Designing a minibinder for 2-hydroxychromene-2-carboxylate isomerase

Our target is 2-hydroxychromene-2-carboxylate isomerase, a bacterial enzyme from Pseudomonadota. The site we are looking at spans several helices and loops, with a mix of charged, polar and nonpolar side chains.

Here is the target sequence: MLDFYFDFFSPYGYFGSTRIEALAARHGRQVRWHAFHMRSVMKDVLGMTQALTALPLKGDYIRKDIRRVARWLDVPYAPGDTAAFANVAADRAFWLIHDVDAEAAKRFAVEVFRRHHALGDSPRDAQALMDIAVATQADVVDLPTLLQGQACKDRLRAATEAAMAAGVWGAPTFVADGEVFWGVDRMPMLDNWLERGGW

And here is our starting binder, 80 residues long: GKLPLQSPKDFIQQVKDNKDDQKKLVKLIVDYYLQFQSNGVPLSKDLEDFFWAVQEIGEAIPLTDEALKRGIELVEENFK

Modelled complex:
Amino acid sequence: MLDFYFDFFSPYGYFGSTRIEALAARHGRQVRWHAFHMRSVMKDVLGMTQALTALPLKGDYIRKDIRRVARWLDVPYAPGDTAAFANVAADRAFWLIHDVDAEAAKRFAVEVFRRHHALGDSPRDAQALMDIAVATQADVVDLPTLLQGQACKDRLRAATEAAMAAGVWGAPTFVADGEVFWGVDRMPMLDNWLERGGW
Amino acid sequence: GKLPLQSPKDFIQQVKDNKDDQKKLVKLIVDYYLQFQSNGVPLSKDLEDFFWAVQEIGEAIPLTDEALKRGIELVEENFK
């Protein structure tokens, strides 16, 4: 069993989502997917006052590196306006779907990632997220009403707290046999780790 | 020093007056977030995520009218 921790706004999380299932399958492992609220971890735990892409020099590197990783992995990358993207509602919707059917939540997550990061067609509200849930055959009733409730907010907060307790501080993060690998660029190392049984 | 927090009415008017100048618009929004931080004023989670999203895209991807409308609504809600 592998654990994949992501937040929908993250382009690196999108890149990881295109690779993690195949990586796990090569080693006979299944994947548990975990949405978490990365911005609250960055702010409340890491003490950050600015987004990484807003930092001098480092921000420029990250913007360039995102495009380089997309080319390296040969995945489409034409993202939409993140400020219009209902990414936190999507993180909450993931758990509403997951708690009924975890495999349906993976299909939902793949489509949310694709629409925002690959197509520039960001889901902008609860109805857009419901349309994606229907298109990916998720068994969820009245997602727009559920997303206005407190229960889904509490669920994402609990998932975020559980991610931190597992050692997650950024997205994407992969956990295998208690070993934490942060970043898409660590996936080749994770692959080798699983092949050799750790080292 | 502290950055005084603009009234929400003044901030919203500046956003509307500069909606066609992406560079100024991003700067206005990021500066407003810094004013919240400097003065320790509470933010809703959704409003803070909006500010972080604007920082994350910067000038690289144009803010849509829908994003600005949502940002304005979140600011108004924060001060109710």

Nothing here rests on measurement: every structure and every outcome is predicted. Each round makes substitutions in the best design so far, which I call the reference. We begin with a binder that the model cannot place on the target with any confidence.

Round 1. Should we make A53L, in the binder's third helix, predicted recognition of the target deteriorates. Leucine adds nonpolar bulk, but neither version has a dependable placement, so contacts cannot tell us why.

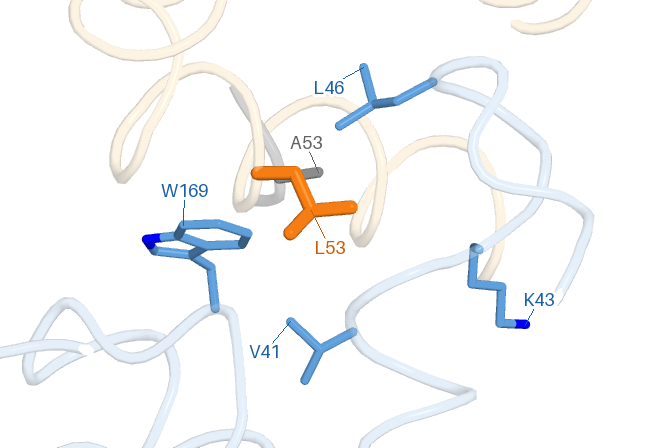
A53L near target V41, K43, L46 and W169, with the old binder overlaid on the new pose; in the close-ups, old side chains are gray, new ones orange and target residues blue. Dashes in these pictures mark polar contacts in a single prediction; the description keeps to bonds found in a majority of the models.

Round 2. We make another change to that helix, Q55T, and the predicted outcome is a decline in binding. Threonine generally suits helices less well than glutamine, though without a settled complex that explanation is only a guess.

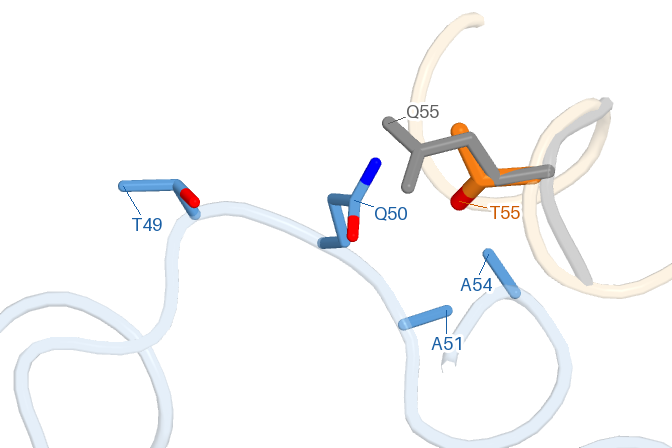
Q55T with target T49, Q50, A51 and A54.

Round 3. The modeling suggests that A60K loosens binding relative to the reference. This puts a long, positive side chain in a binder loop, and where the binder sits remains uncertain.

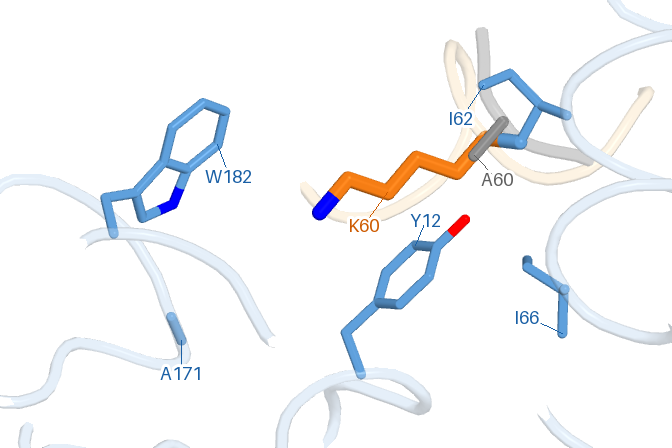
A60K, overlaid on the new pose, with target Y12, I62, I66, A171 and W182.

Round 4. With T64H in a loop and A67M in helix 4, the predicted interaction is undermined. Both side chains grow, but we have no trustworthy contacts and cannot separate their effects.

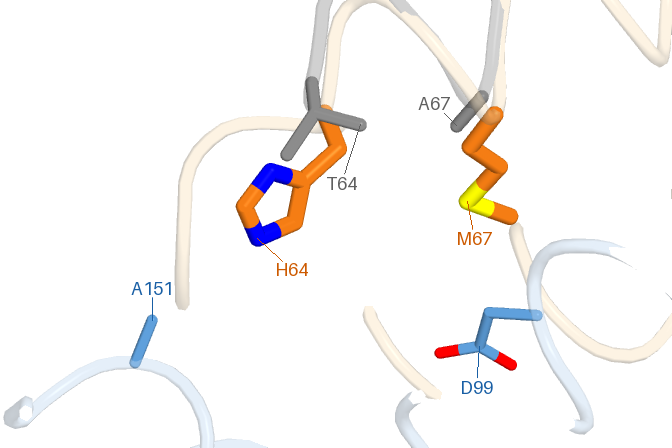
T64H and A67M, overlaid on the new pose, with target D99 and A151.

Round 5. The variant W52N gives a loss of predicted affinity. Helix 3 trades a broad aromatic ring for a small amide, again without a reliable complex to interpret.

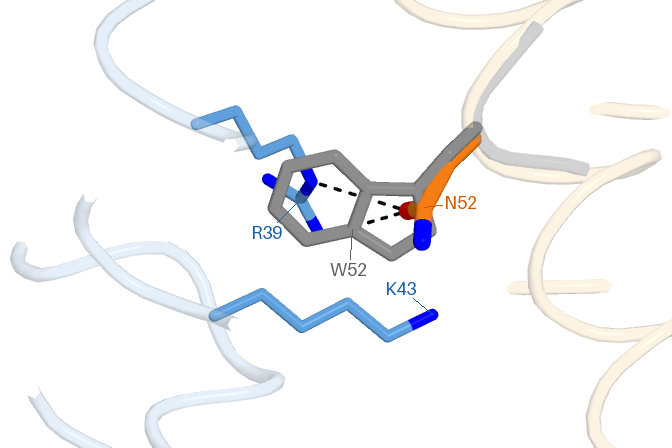
W52N, overlaid on the new pose, with target R39 and K43.

Round 6. The substitution is Q55Y, and the computed verdict is that it destabilizes binding. An aromatic ring at this helix 3 position leaves the placement unresolved, as threonine does. Our reference is still the starting design.

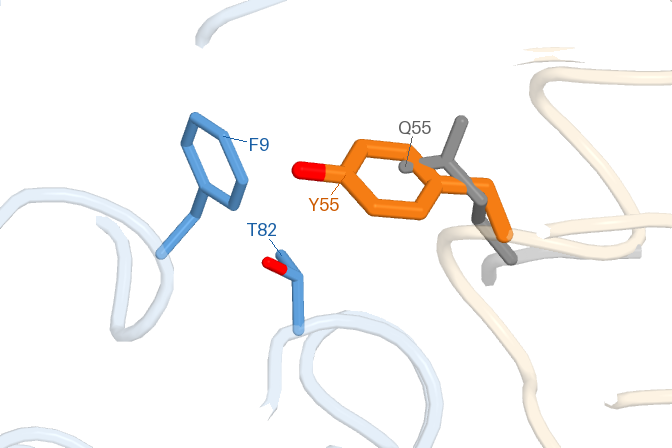
Q55Y, overlaid on the new pose, with target F9 and T82.

Round 7. Should we make K45E, predicted recognition improves greatly. The binder now takes up a well-defined position, with E45 in helix 3 resting against target H37 and forming salt bridges with target R92 and R157. Presumably those arginines repel lysine, and reversing the charge turns repulsion into attraction. This becomes our reference.

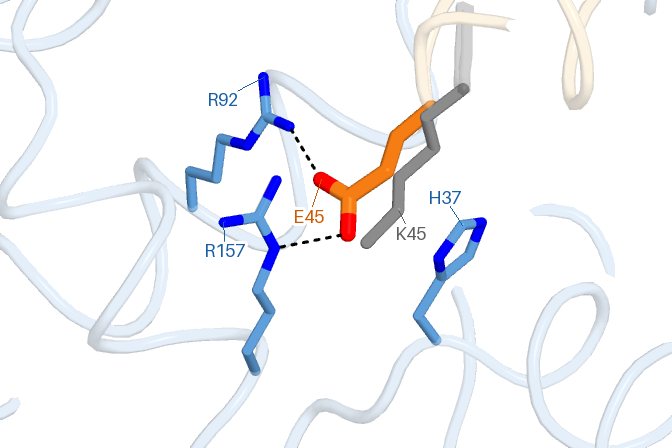
K45E with target H37, R92 and R157.

Round 8. We make a change in helix 4, A67S, and predicted binding declines. Serine keeps alanine's contacts with target A83 and A84 and adds a hydrogen bond to target D81. Binder D49 also gains contacts with target H37 and R39, while binder W52 loses touch with target K43. The contacts do not readily explain the decline, so notice that an extra hydrogen bond guarantees nothing.

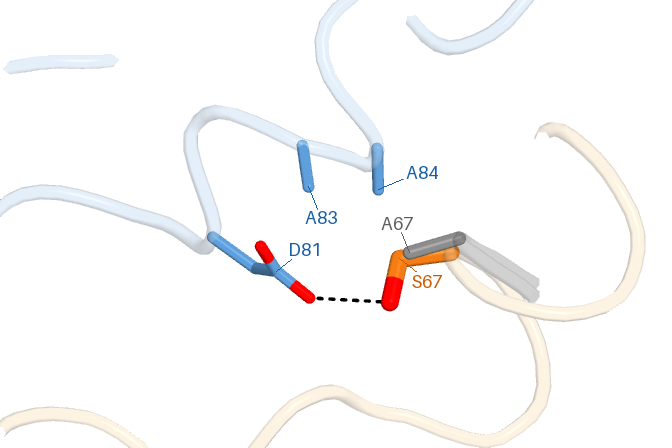
A67S with target D81, A83 and A84.

Round 9. The modeled complex suggests that F50Y, in helix 3, loosens binding considerably. Either ring lies against target A83, but the neighbors suffer: binder W52 loses target K43, and binder E56 loses its contact with target A51 and its backbone hydrogen bond to target R63. Perhaps the added hydroxyl nudges the helix in this sequence. We keep the reference.

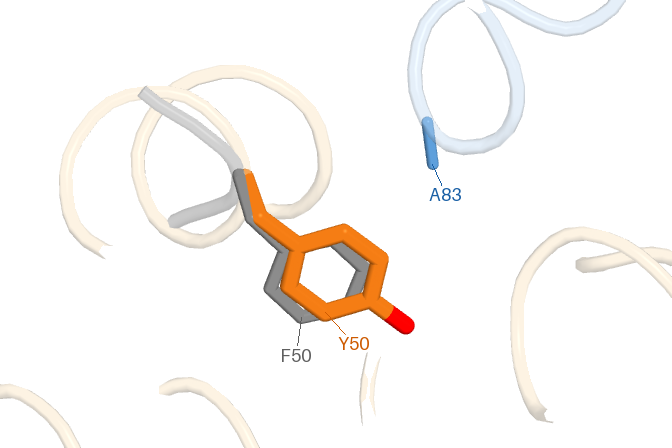
F50Y with target A83.

Round 10. Owing to E56M, in helix 3, the predicted interaction weakens. Glutamate touches target F9 and A51, forms a salt bridge with R39, and has backbone hydrogen bonds to T53 and R63. Methionine only leans on target F9, P11 and T53. Binder E48 takes over the pairing with R39, but other contacts go, including binder D46 with target R92 and binder W52 with target K43. Nonpolar packing seems a poor exchange for that polar network.

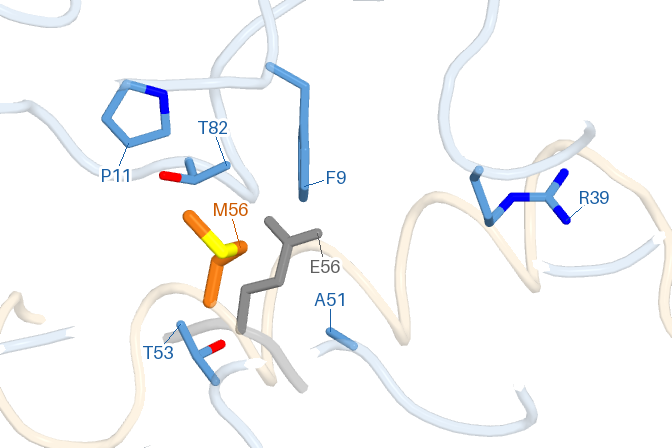
E56M with target F9, P11, R39, A51, T53 and T82.

Round 11. The loop variant T64Q gives a large loss of predicted affinity. Threonine holds target D81 through both backbone and side-chain hydrogen bonds. Glutamine keeps the backbone bond, but its side chain bonds to target R124 instead, and binder W52 again parts from target K43. I infer that a short hydroxyl side chain has the reach that suits D81.

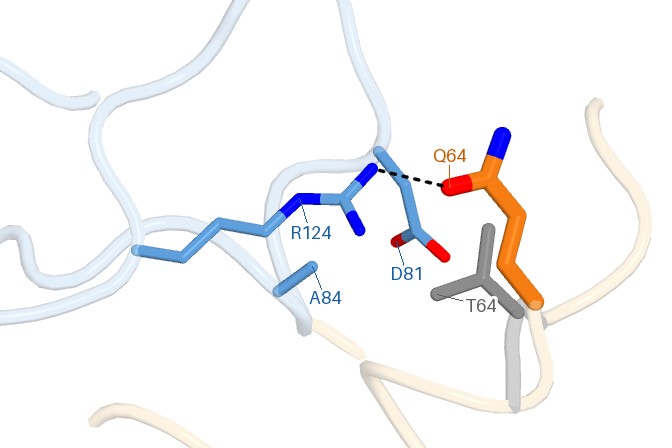
T64Q with target D81, A84 and R124.

Round 12. The substitutions are D49W and W52T, both in helix 3, and the computed verdict is strongly destabilizing for binding. In the reference, binder D49 hydrogen-bonds to target H37, touches V88 and forms a salt bridge with R39. Binder W52 spreads across target R39, M42, K43, M48, Q50 and A51. With both replaced, the binder can no longer be reliably placed. Lost charge, added bulk or lost aromatic surface could each contribute.

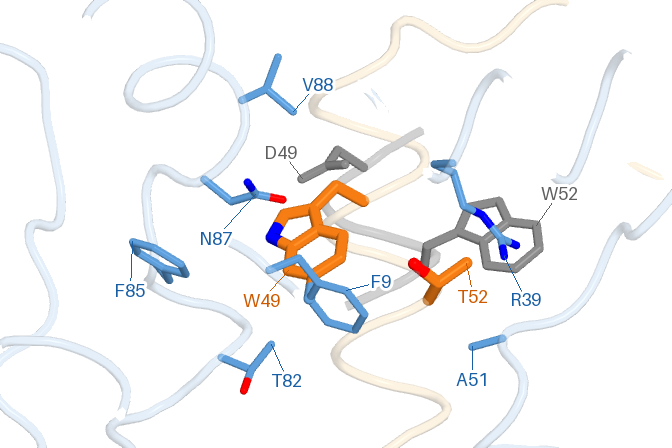
D49W and W52T with target F9, R39, A51, T82, F85, N87 and V88.

Round 13. Should we make F50Y and A67S together, predicted recognition improves, although each alone does harm. Binder Y50 still meets target A83, and S67 again adds its hydrogen bond to target D81. Binder D49 gains a backbone hydrogen bond to target R39, binder I61 reaches target G80, and binder A53 leaves target T82. This time W52 keeps its contact with target K43. The pair may allow a seating that neither achieves alone, and we carry both forward.

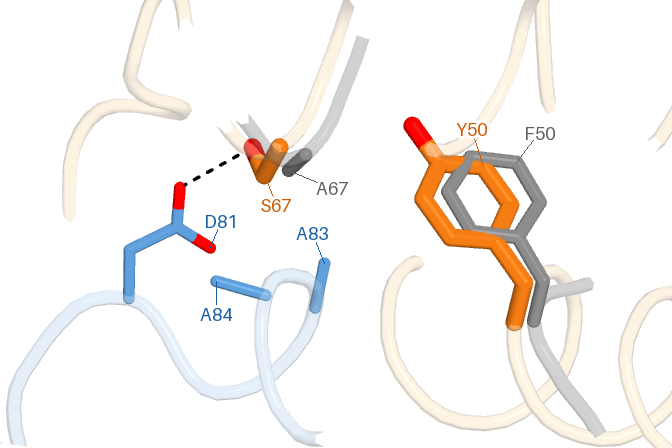
F50Y and A67S with target D81, A83 and A84.

Round 14. We change the binder with E45F in helix 3 and S67G in helix 4, and predicted binding declines. Phenylalanine keeps contact with target H37 and adds V88, but gives up the salt bridge to R92. Glycine loses the hydrogen bond to target D81 and only grazes that loop. Either loss could matter, and we cannot apportion the blame.

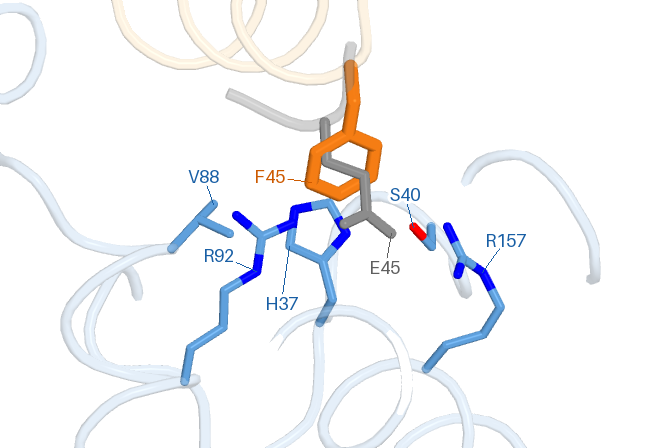
E45F with target H37, S40, V88, R92 and R157.

Round 15. The modeled complex suggests that Q55E, in helix 3, tightens binding. Glutamate preserves the hydrogen bond to the backbone of target A51 and now nestles against A51 and A54. It forms no salt bridge, so the benefit may come from a closer fit. Unlike threonine and tyrosine, it keeps glutamine's shape, though those were tried in the starting design. Q55E joins the reference.

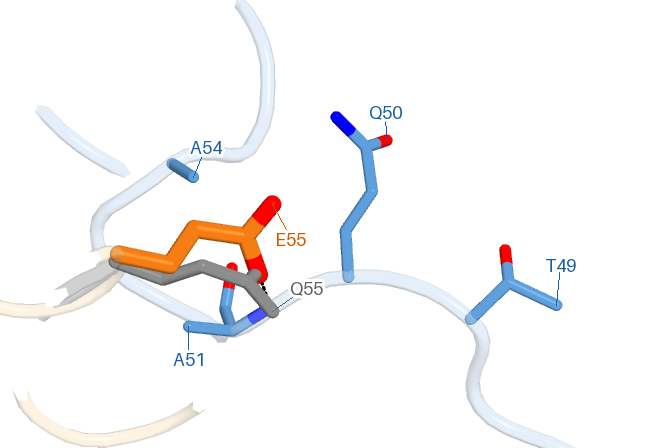
Q55E with target T49, Q50, A51 and A54.

Round 16. With D49F in helix 3 and S67F in helix 4, the predicted interaction is severely undermined, and the binder's position becomes uncertain. Phenylalanine cannot reproduce aspartate's polar bonds to target H37 and R39, or serine's to target D81. The rings may also crowd the interface, but neither substitution is tested alone.

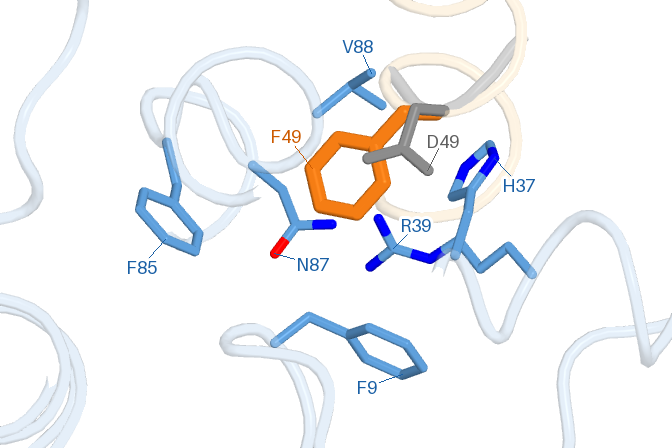
D49F, overlaid on the earlier design's pose, with target F9, H37, R39, F85, N87 and V88.

Our best design therefore carries K45E, F50Y, Q55E and A67S. It has a confidently modeled interface and is predicted to bind far better than the start.

Its sequence is: GKLPLQSPKDFIQQVKDNKDDQKKLVKLIVDYYLQFQSNGVPLSEDLEDYFWAVEEIGEAIPLTDESLKRGIELVEENFK

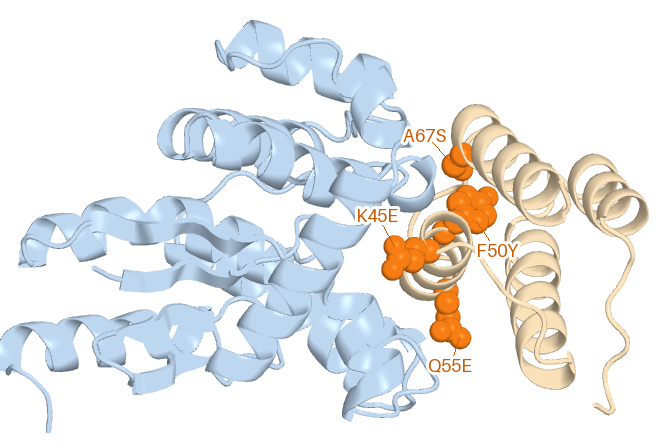
The whole final complex, with the target pale blue, the binder pale orange and the side chains that differ from the start as orange spheres.

So what does this target want? Above all, the predictions favor an acidic helix facing its basic residues. Binder E45 pairs with target R92 and R157, D46 with R92, E48 with K43, and D49 and E56 with R39. Alongside these, binder W52 supplies a broad aromatic surface, and E55 fits against target A51 and A54.

At the target loop from D81 to A84, the predictions favor short hydroxyl side chains: threonine at binder position 64, and serine at 67 provided that tyrosine occupies 50. Binder A53, I57 and I61 add nonpolar contact around this loop, and binder E66 pairs with target R124.

The predictions disfavor lysine at binder position 45, methionine at 56, glutamine at 64, and either F50Y or A67S without its partner. Designs with a bulky aromatic at 49 also fare very poorly, though that evidence comes only from paired substitutions.